Designing a minibinder against an archaeal S-adenosylmethionine decarboxylase proenzyme

The target is the S-adenosylmethionine decarboxylase proenzyme from a member of the Nitrososphaerota, an archaeal phylum; the sequence used may be a single domain of it. Enzymes of this family supply the decarboxylated S-adenosylmethionine used in polyamine synthesis. The binder is a 75-residue minibinder. All structures and outcomes here are computed, not measured: each mutation is judged by modelling the complex and assessing its interface.

Target sequence: MRGGSRAGHPVSNSKGLGRHLIVELFGCDPGILSDPNLLDEILTEAALYSGATIVGRYREKFGGGGGVSAIVVIKESHISIHTWPELGYAALDIYTCGESVDPWKAYEFIVGKLEPANVGAFEIIRGLNVERYMRMSLQAQEEKIRGG

Starting binder sequence: MKETIQVSPDVKVEIDRKDDGDVYIDISRKDDDGEYLLARAYISNGENVTVSVTDDDVITIHDADTGAIYSLDYN

In silico complex, binder last:
């Protein structure tokens, strides 16, 4: 199993509204990737391990390929996975808001269960520019009132 | 091996290529509000991962082995 992690290392001086992990999982066990109930359980446990509050769950297995889509909706956003068992591949995304929820803990739990041969994990800070946009909009409105 | 690319006065990319082939990438900004993360990546077996910067404020992470591409407009 290979999986680096940033769990327990929160973003210092975060200026965003959320943390979004986009994860590629390669070389996973097809048996795990084709089991909708197991994947639902794995995502549920991952959400709890990350500190999230679960509000909804859904899973579905699709036709001849046996691929699964599973999602856990959390108060802070979601965790979702889509699998291609015939390729040993899964596309995972973990979106969390709030400082008490660590998406890398959810990542770590899921990687530990799926045991991919290789991973690529990208963390994007969501809502980073919203506060800047709001400040610029307020300044422009103030200047318009003064000039006008 | 650790490498830092200063992309602009405010924005830098830090790349840590481990001996086992794993790659860690941090993209951060330092401005009047302090220093904060814009994005980061972890790629296992990332020996063929490249980071490039274009003239128009785009940082691209490309893994030639998997075909994965991530691009960030840092402006």
């Amino acid at each position: 199993m290979r999986g680096g992690s940033r769990a327990g290392h929160p973003v210092s001086n975060s200026k965003g509204l959320g943390r979004h992990l986009i994860v590629e999982l390669f070389g996973c066990d097809p048996g795990i990737l084709s089991d909708p109930n197991l994947l639902d359980e794995i995502l549920t446990e991952a959400a709890l391990y990350s500190g999230a509050t679960i509000v909804g769950r859904y899973r579905e297995k699709f036709g001849g390929g046996g691929g699964v889509s599973a999602i856990v909706v959390i108060k802070e956003s979601h965790i979702s996975i889509h699998t291609w068992p015939e390729l040993g591949y899964a596309a995972l995304d973990i979106y969390t808001c709030g400082e008490s929820v660590d998406p890398w803990k959810a990542y770590e739990f899921i990687v530990g269960k799926l045991e991919p041969a290789n991973v690529g994990a990208f963390e994007i800070i969501r809502g980073l520019n919203v506060e800047r946009y709001m400040r610029m909009s307020l300044q422009a409105q103030e200047e318009k009132i003064r000039g006008g | 091996m650790k490498e830092t690319i200063q992309v602009s006065p405010d924005v830098k990319v830090e790349i840590d290529r481990k001996d086992d082939g794993d790659v860690y990438i941090d993209i951060s900004r330092k401005d009047d509000d302090g220093e904060y993360l814009l994005a980061r990546a972890y790629i296992s077996n990332g020996e063929n991962v490249t980071v490039s910067v274009t003239d128009d404020d785009v940082i691209t992470i490309h893994d030639a082995d998997t075909g994965a591409i991530y691009s960030l407009d840092y402006n």

The site on the target centers on a strand running from A117 to I125. F122 and I124 offer nonpolar surface, and E123 adds a negative charge. Beside it lie strand residues R19, I22, E24 and F26, the N-terminal loop from G3 to K15, which carries the positive charges of R6 and K15, and W104 and Y107 on a helix.

In the starting design, the binder's strand 4 lies along this target strand. Backbone hydrogen bonds pair binder L38 with target I125, R40 with E123, Y42 with A121 and S44 with V119, so the two strands run in opposite directions. Binder R40 also forms a salt bridge with E123, and binder D26 forms one with R6. Binder strand 7 crosses near F122 and I124.

Step 1. The mutation is A68I, on binder strand 7. It is favored by the calculation, and A68I becomes the best design so far. A68 has no steady contact with the target, whereas I68 packs against E24 and F26. Two contacts elsewhere disappear, N45 with N118 and I61 with F122. The likely reason for the gain is size: isoleucine offers nonpolar surface to F26 that alanine is too small to provide.

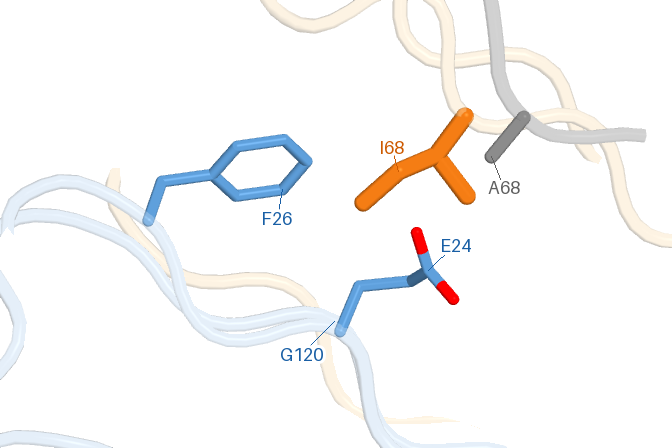
Close-up of A68I near target residues E24, F26 and G120, with the old side chain in gray, the new one in orange and the target's residues in blue. In every panel, a dashed line is a polar contact in that particular model; the text goes by what most predictions agree on, which may be fewer bonds.

Step 2. L37Y changes a residue on binder strand 4. The calculation sees no real difference, so the best design so far stays as it is. Both L37 and Y37 pack against target V11. Tyrosine's ring can probably stand in for leucine here because it too presents nonpolar surface to the valine.

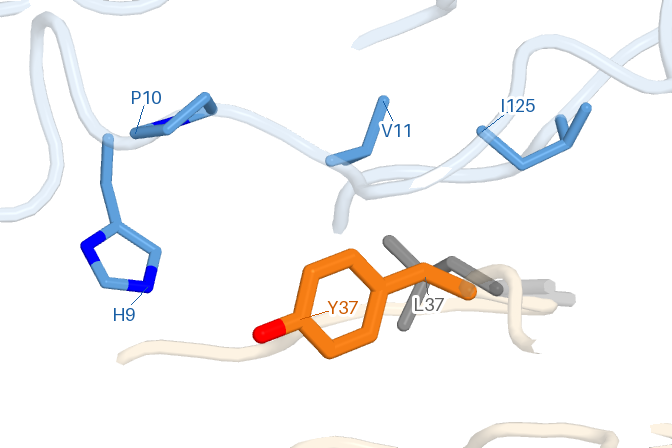
Close-up of L37Y with target residues H9, P10, V11 and I125.

Step 3. Next is R40M, in the middle of binder strand 4. It is disfavored by the calculation and is not kept. R40 forms a salt bridge with E123 and hydrogen-bonds to the backbone of H9, though it also sits close to the like charges of R6 and R19. M40 still packs on R6 and E123 and keeps the backbone pairing, but the salt bridge and the H9 bond are gone. New packing by I43 and I68 on F122, and by Y70 on I124, does not make up for this. The weaker result probably reflects E123 losing its charged partner.

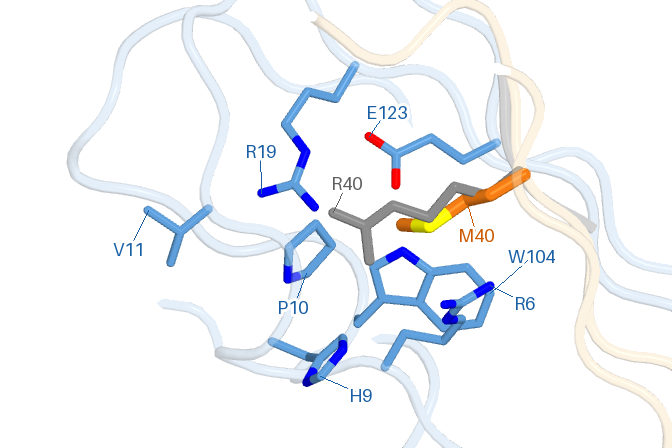
Close-up of R40M with target residues R6, H9, R19 and E123 among those drawn.

Step 4. L72Y is on binder strand 7, like position 68. The modelled interaction gets stronger, and the mutation is carried forward, making A68I/L72Y the best design so far. L72 only grazes F122, while Y72 packs against it. Binder L37 also gains packing on I125. A plausible reason is that the larger aromatic side chain gives F122 more surface to pack on.

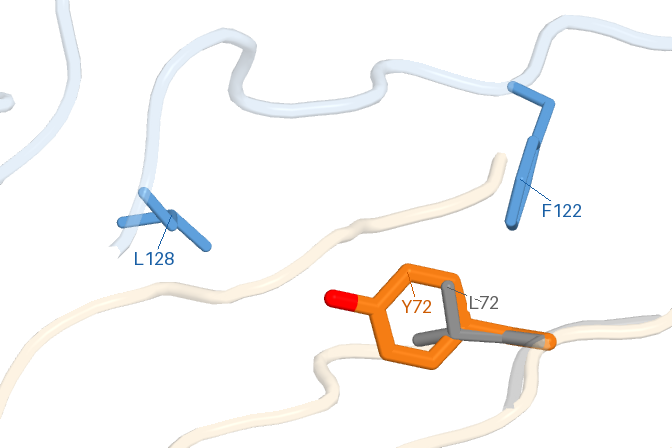
Close-up of L72Y with target residues F122 and L128.

Step 5. H62Y sits on binder strand 6. Its effect is neutral in the calculation, and H62 is retained. Neither side chain has a steady contact with the target, which fits the lack of change.

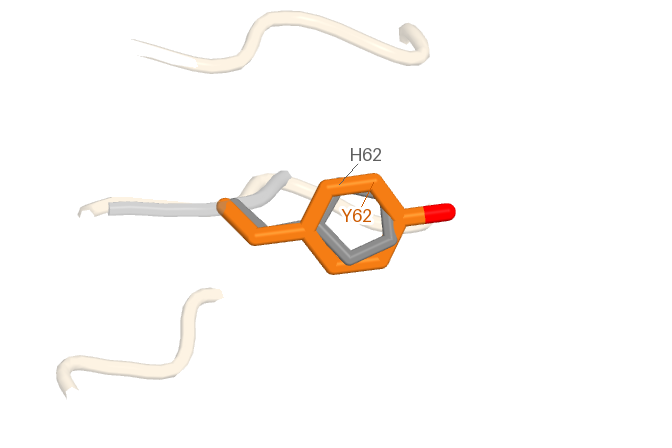
Close-up of H62Y, with no target residue close enough to be drawn.

Step 6. L37Y returns, this time on the A68I/L72Y background. Again the outcome is level, and L37 stays. Here L37 packs on I125, and Y37 packs on V11 instead; elsewhere, binder D22 gains a salt bridge with R2. Position 37 seems able to use either nonpolar neighbor, which would explain why leucine and tyrosine come out alike.

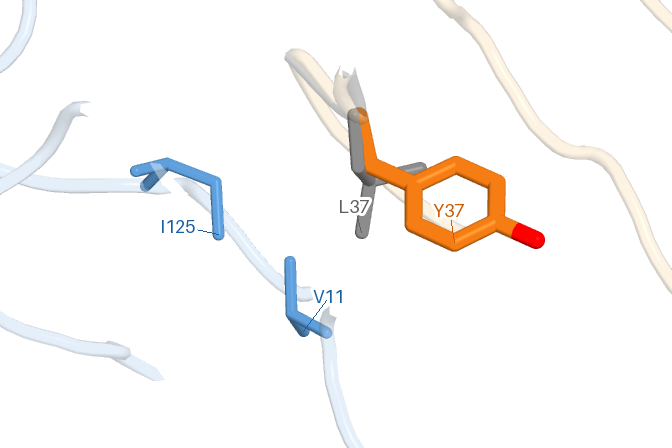
Close-up of L37Y on the later background, with target residues V11 and I125.

Step 7. D22E lengthens an acidic side chain on binder strand 3. The prediction barely distinguishes the two, so D22 is kept. D22 has no steady contact in this model, while E22 packs on R2. S44 gains packing on V119 but loses its hydrogen bond to N118; Y42 loses packing on V119, and the backbone of A41 loses a hydrogen bond to R6. The charge is the same in both versions, and the small gains and losses may simply cancel.

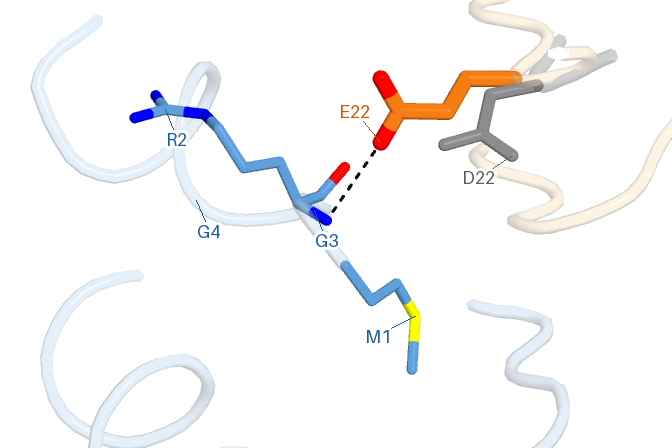
Close-up of D22E with target residues M1, R2, G3 and G4.

Step 8. T54D puts a negative charge on binder strand 5. The calculation rates it about equal to the best design so far, which is unchanged. Neither T54 nor D54 has a steady contact with the target, so the new charge has no evident partner there.

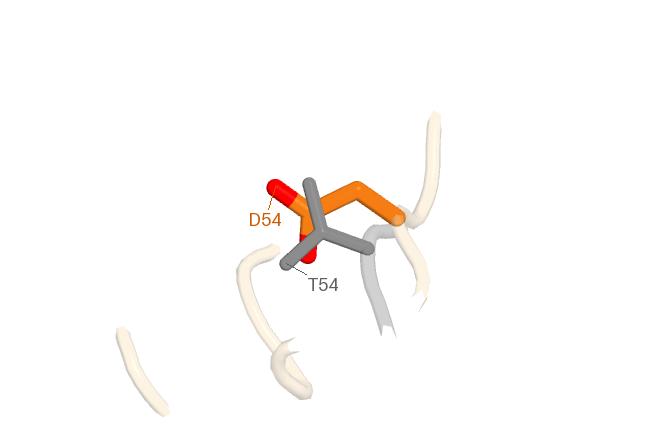
Close-up of T54D, with no target residue close enough to be drawn.

Step 9. S28L replaces a small polar residue with a larger nonpolar one on binder strand 3. No meaningful change is predicted, and S28 remains. Neither residue has a steady target contact. Farther off, D31 gains a salt bridge with K15, while D33 loses its packing on K15 and Y42 its hydrogen bond to the backbone of G3. The added nonpolar surface probably counts for little because it finds nothing on the target to cover.

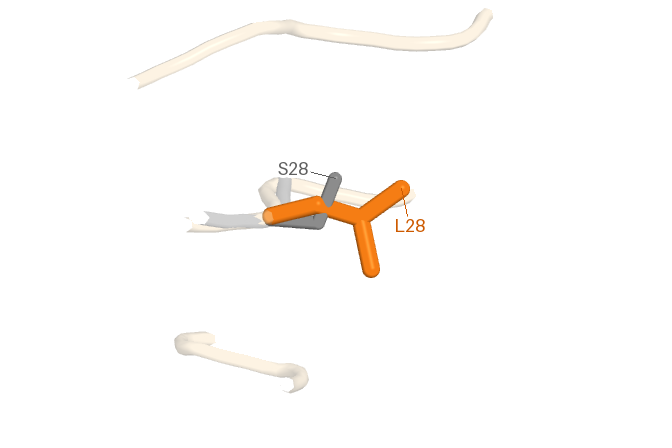
Close-up of S28L, with no target residue close enough to be drawn.

Step 10. Y42F removes a single hydroxyl group from binder strand 4. The two versions are rated much the same, and Y42 is kept. Y42 hydrogen-bonds to the backbone of G3 and G4; F42 cannot, but it still packs on G3, G4 and V119 and keeps the backbone pairing with A121. The retained ring and pairing seem to matter more here than the hydroxyl.

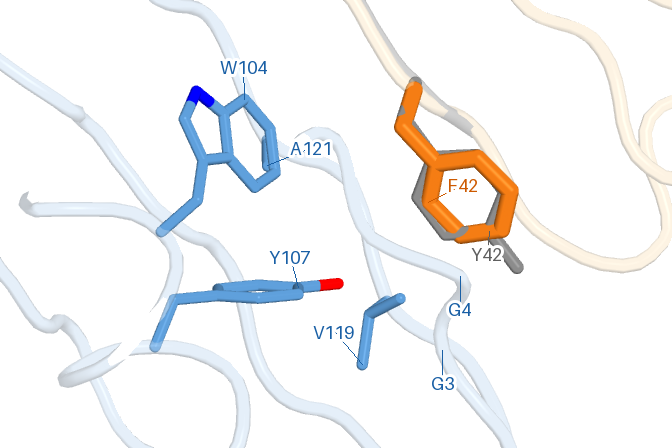
Close-up of Y42F with target residues G3, G4, V119 and A121 among those drawn.

Step 11. I68R revisits the position changed in step 1. The modelled interaction gets weaker, and I68 stays. R68 still packs on E24 and F26 and adds a salt bridge with E24. Y72 also gains packing on I124, but S44 loses its hydrogen bond to N118 and Y70 its packing on A121. The new salt bridge evidently does not pay for the change, perhaps because a charged side chain suits the surface of F26 less well than isoleucine does.

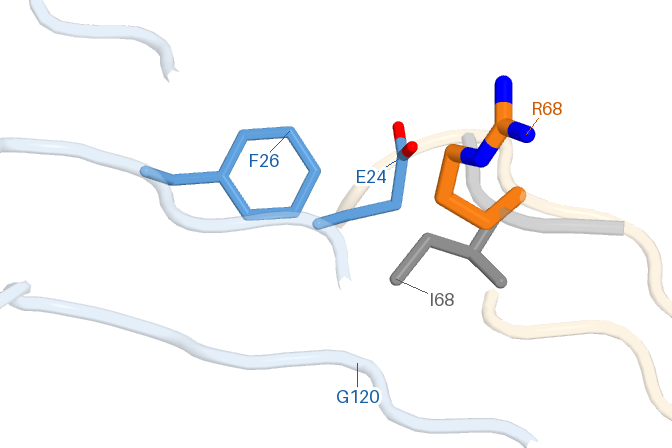
Close-up of I68R with target residues E24, F26 and G120.

Step 12. S52T adds one methyl group on binder strand 5. It makes no appreciable difference to the calculation, so S52 remains. Neither side chain steadily touches the target, and no other contact changes.

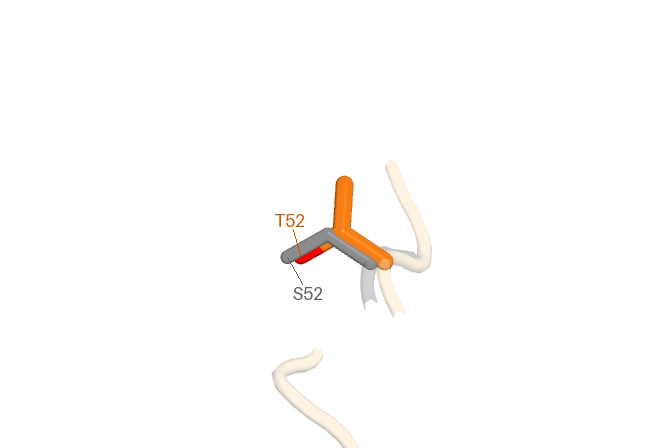
Close-up of S52T, with no target residue close enough to be drawn.

Step 13. Y24W exchanges one aromatic residue for a larger one on binder strand 3. The outcome is a near tie, and Y24 is kept. Y24 packs on R6, whereas W24 packs on H9 and W104. Around it, R40 gains packing on H9 and Y42 on W104, but D26 loses its salt bridge with R6, and R40 its packing on R6 and E123. New aromatic contacts appear to be offset by weaker engagement of R6.

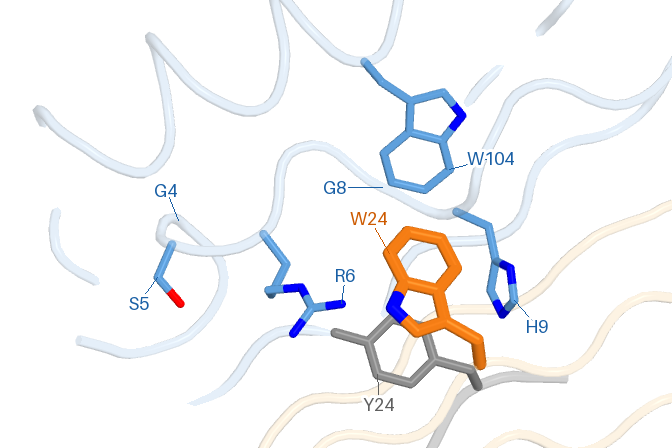
Close-up of Y24W with target residues R6, H9 and W104 among those drawn.

Step 14. Y24D places an acidic residue at the same position. Once more the calculation shows no clear preference, and the best design so far stands. D24 keeps contact with R6 and adds a salt bridge to it. Opposite charge may replace what the aromatic ring supplied.

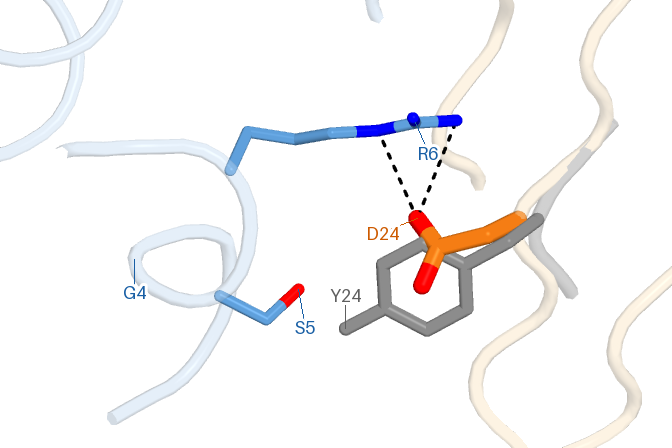
Close-up of Y24D with target residues G4, S5 and R6.

Step 15. L38Q swaps a nonpolar side chain for a polar one on binder strand 4. The predicted effect is negligible, so L38 stays. Both residues keep the backbone pairing with I125, and Q38 also packs on L128. D31 gains a salt bridge with K15, while S44 loses its hydrogen bond to N118. The position probably contributes mainly through its backbone, which the mutation leaves in place.

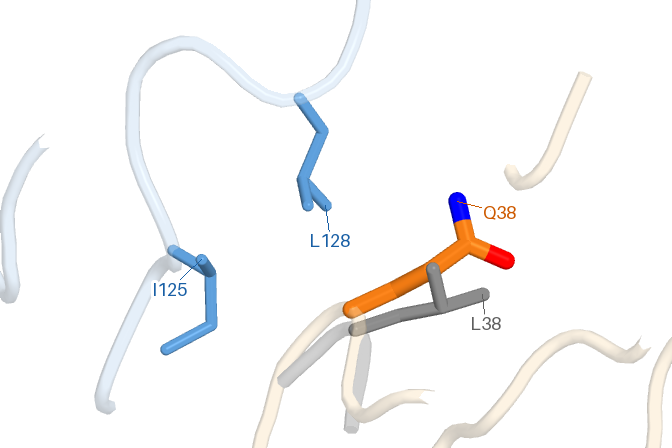
Close-up of L38Q with target residues I125 and L128.

Step 16. I43T trades isoleucine for a smaller, more polar residue on binder strand 4. It is disfavored by the calculation, and I43 is retained. Both side chains make only marginal contact with V119 and G120, so the local contacts do not explain the result. Elsewhere, D26 exchanges its salt bridge with R6 for a hydrogen bond to H9, R40 loses packing on E123, and the backbone of A41 loses a hydrogen bond to R6. These losses may contribute.

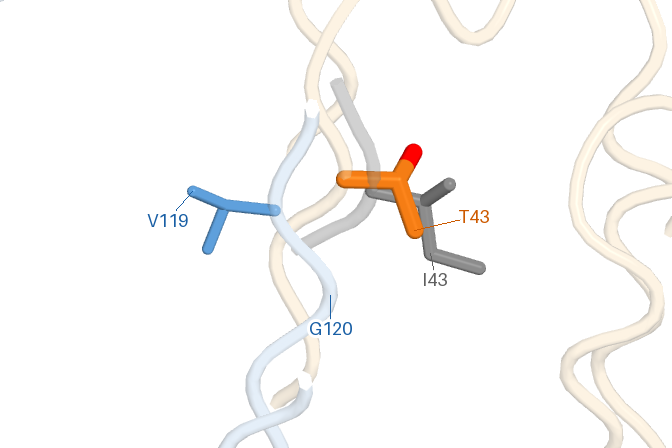
Close-up of I43T with target residues V119 and G120.

Step 17. R40E reverses the charge at the position tested in step 3. It is strongly disfavored by the calculation, and R40 stays. The model no longer places the binder on the target with any confidence, so there are no new contacts to compare. R40 forms a salt bridge with E123; a glutamate there would set two negative charges against each other, which is the likely cause.

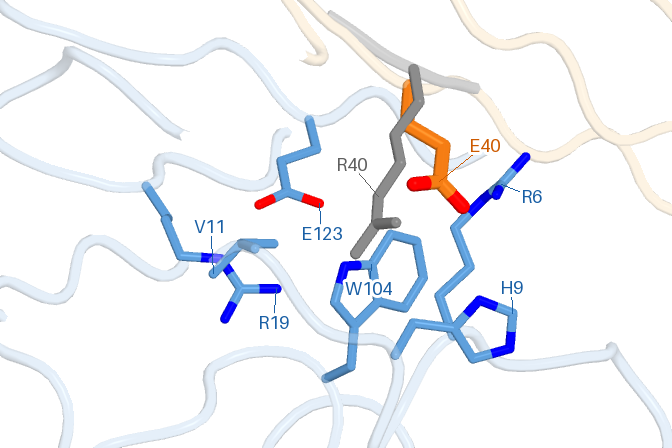
Close-up of R40E laid onto the earlier design's pose, with target residues R6, R19 and E123 among those drawn.

The overall best design is A68I/L72Y, which the calculation favors by a large margin over the start.

Final binder sequence: MKETIQVSPDVKVEIDRKDDGDVYIDISRKDDDGEYLLARAYISNGENVTVSVTDDDVITIHDADTGIIYSYDYN

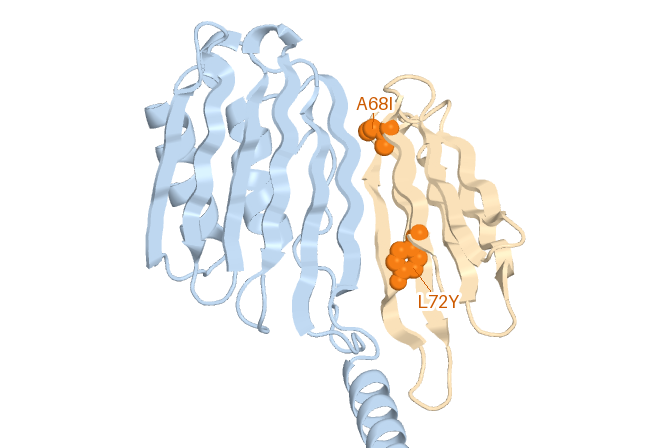
The whole final complex, with the target in pale blue, the binder in pale orange and the side chains that differ from the start shown as orange spheres.

What this target wants from a binder, as far as the predictions go, is a strand paired with its A117 to I125 strand and well-chosen side chains on either side. At binder position 40 they favor arginine, whose positive charge answers E123; a neutral methionine is weaker, and a negative glutamate should be avoided. On binder strand 7, position 68 favors a mid-sized nonpolar residue beside F26, with both alanine and arginine rated lower. Position 72 favors tyrosine over leucine against F122. Position 43 favors isoleucine over threonine, for reasons the contacts leave unclear.

Other positions look more tolerant. Position 42 needs its aromatic ring more than its hydroxyl, although no residue without a ring was tried. Position 37 accepts leucine or tyrosine, position 38 accepts leucine or glutamine while its backbone pairing holds, and position 24 accepts tyrosine, tryptophan or aspartate near R6. Mutations at positions 28, 52, 54 and 62, which have no steady contact with the target, bring no predicted gain, so effort is better spent on side chains that can reach it.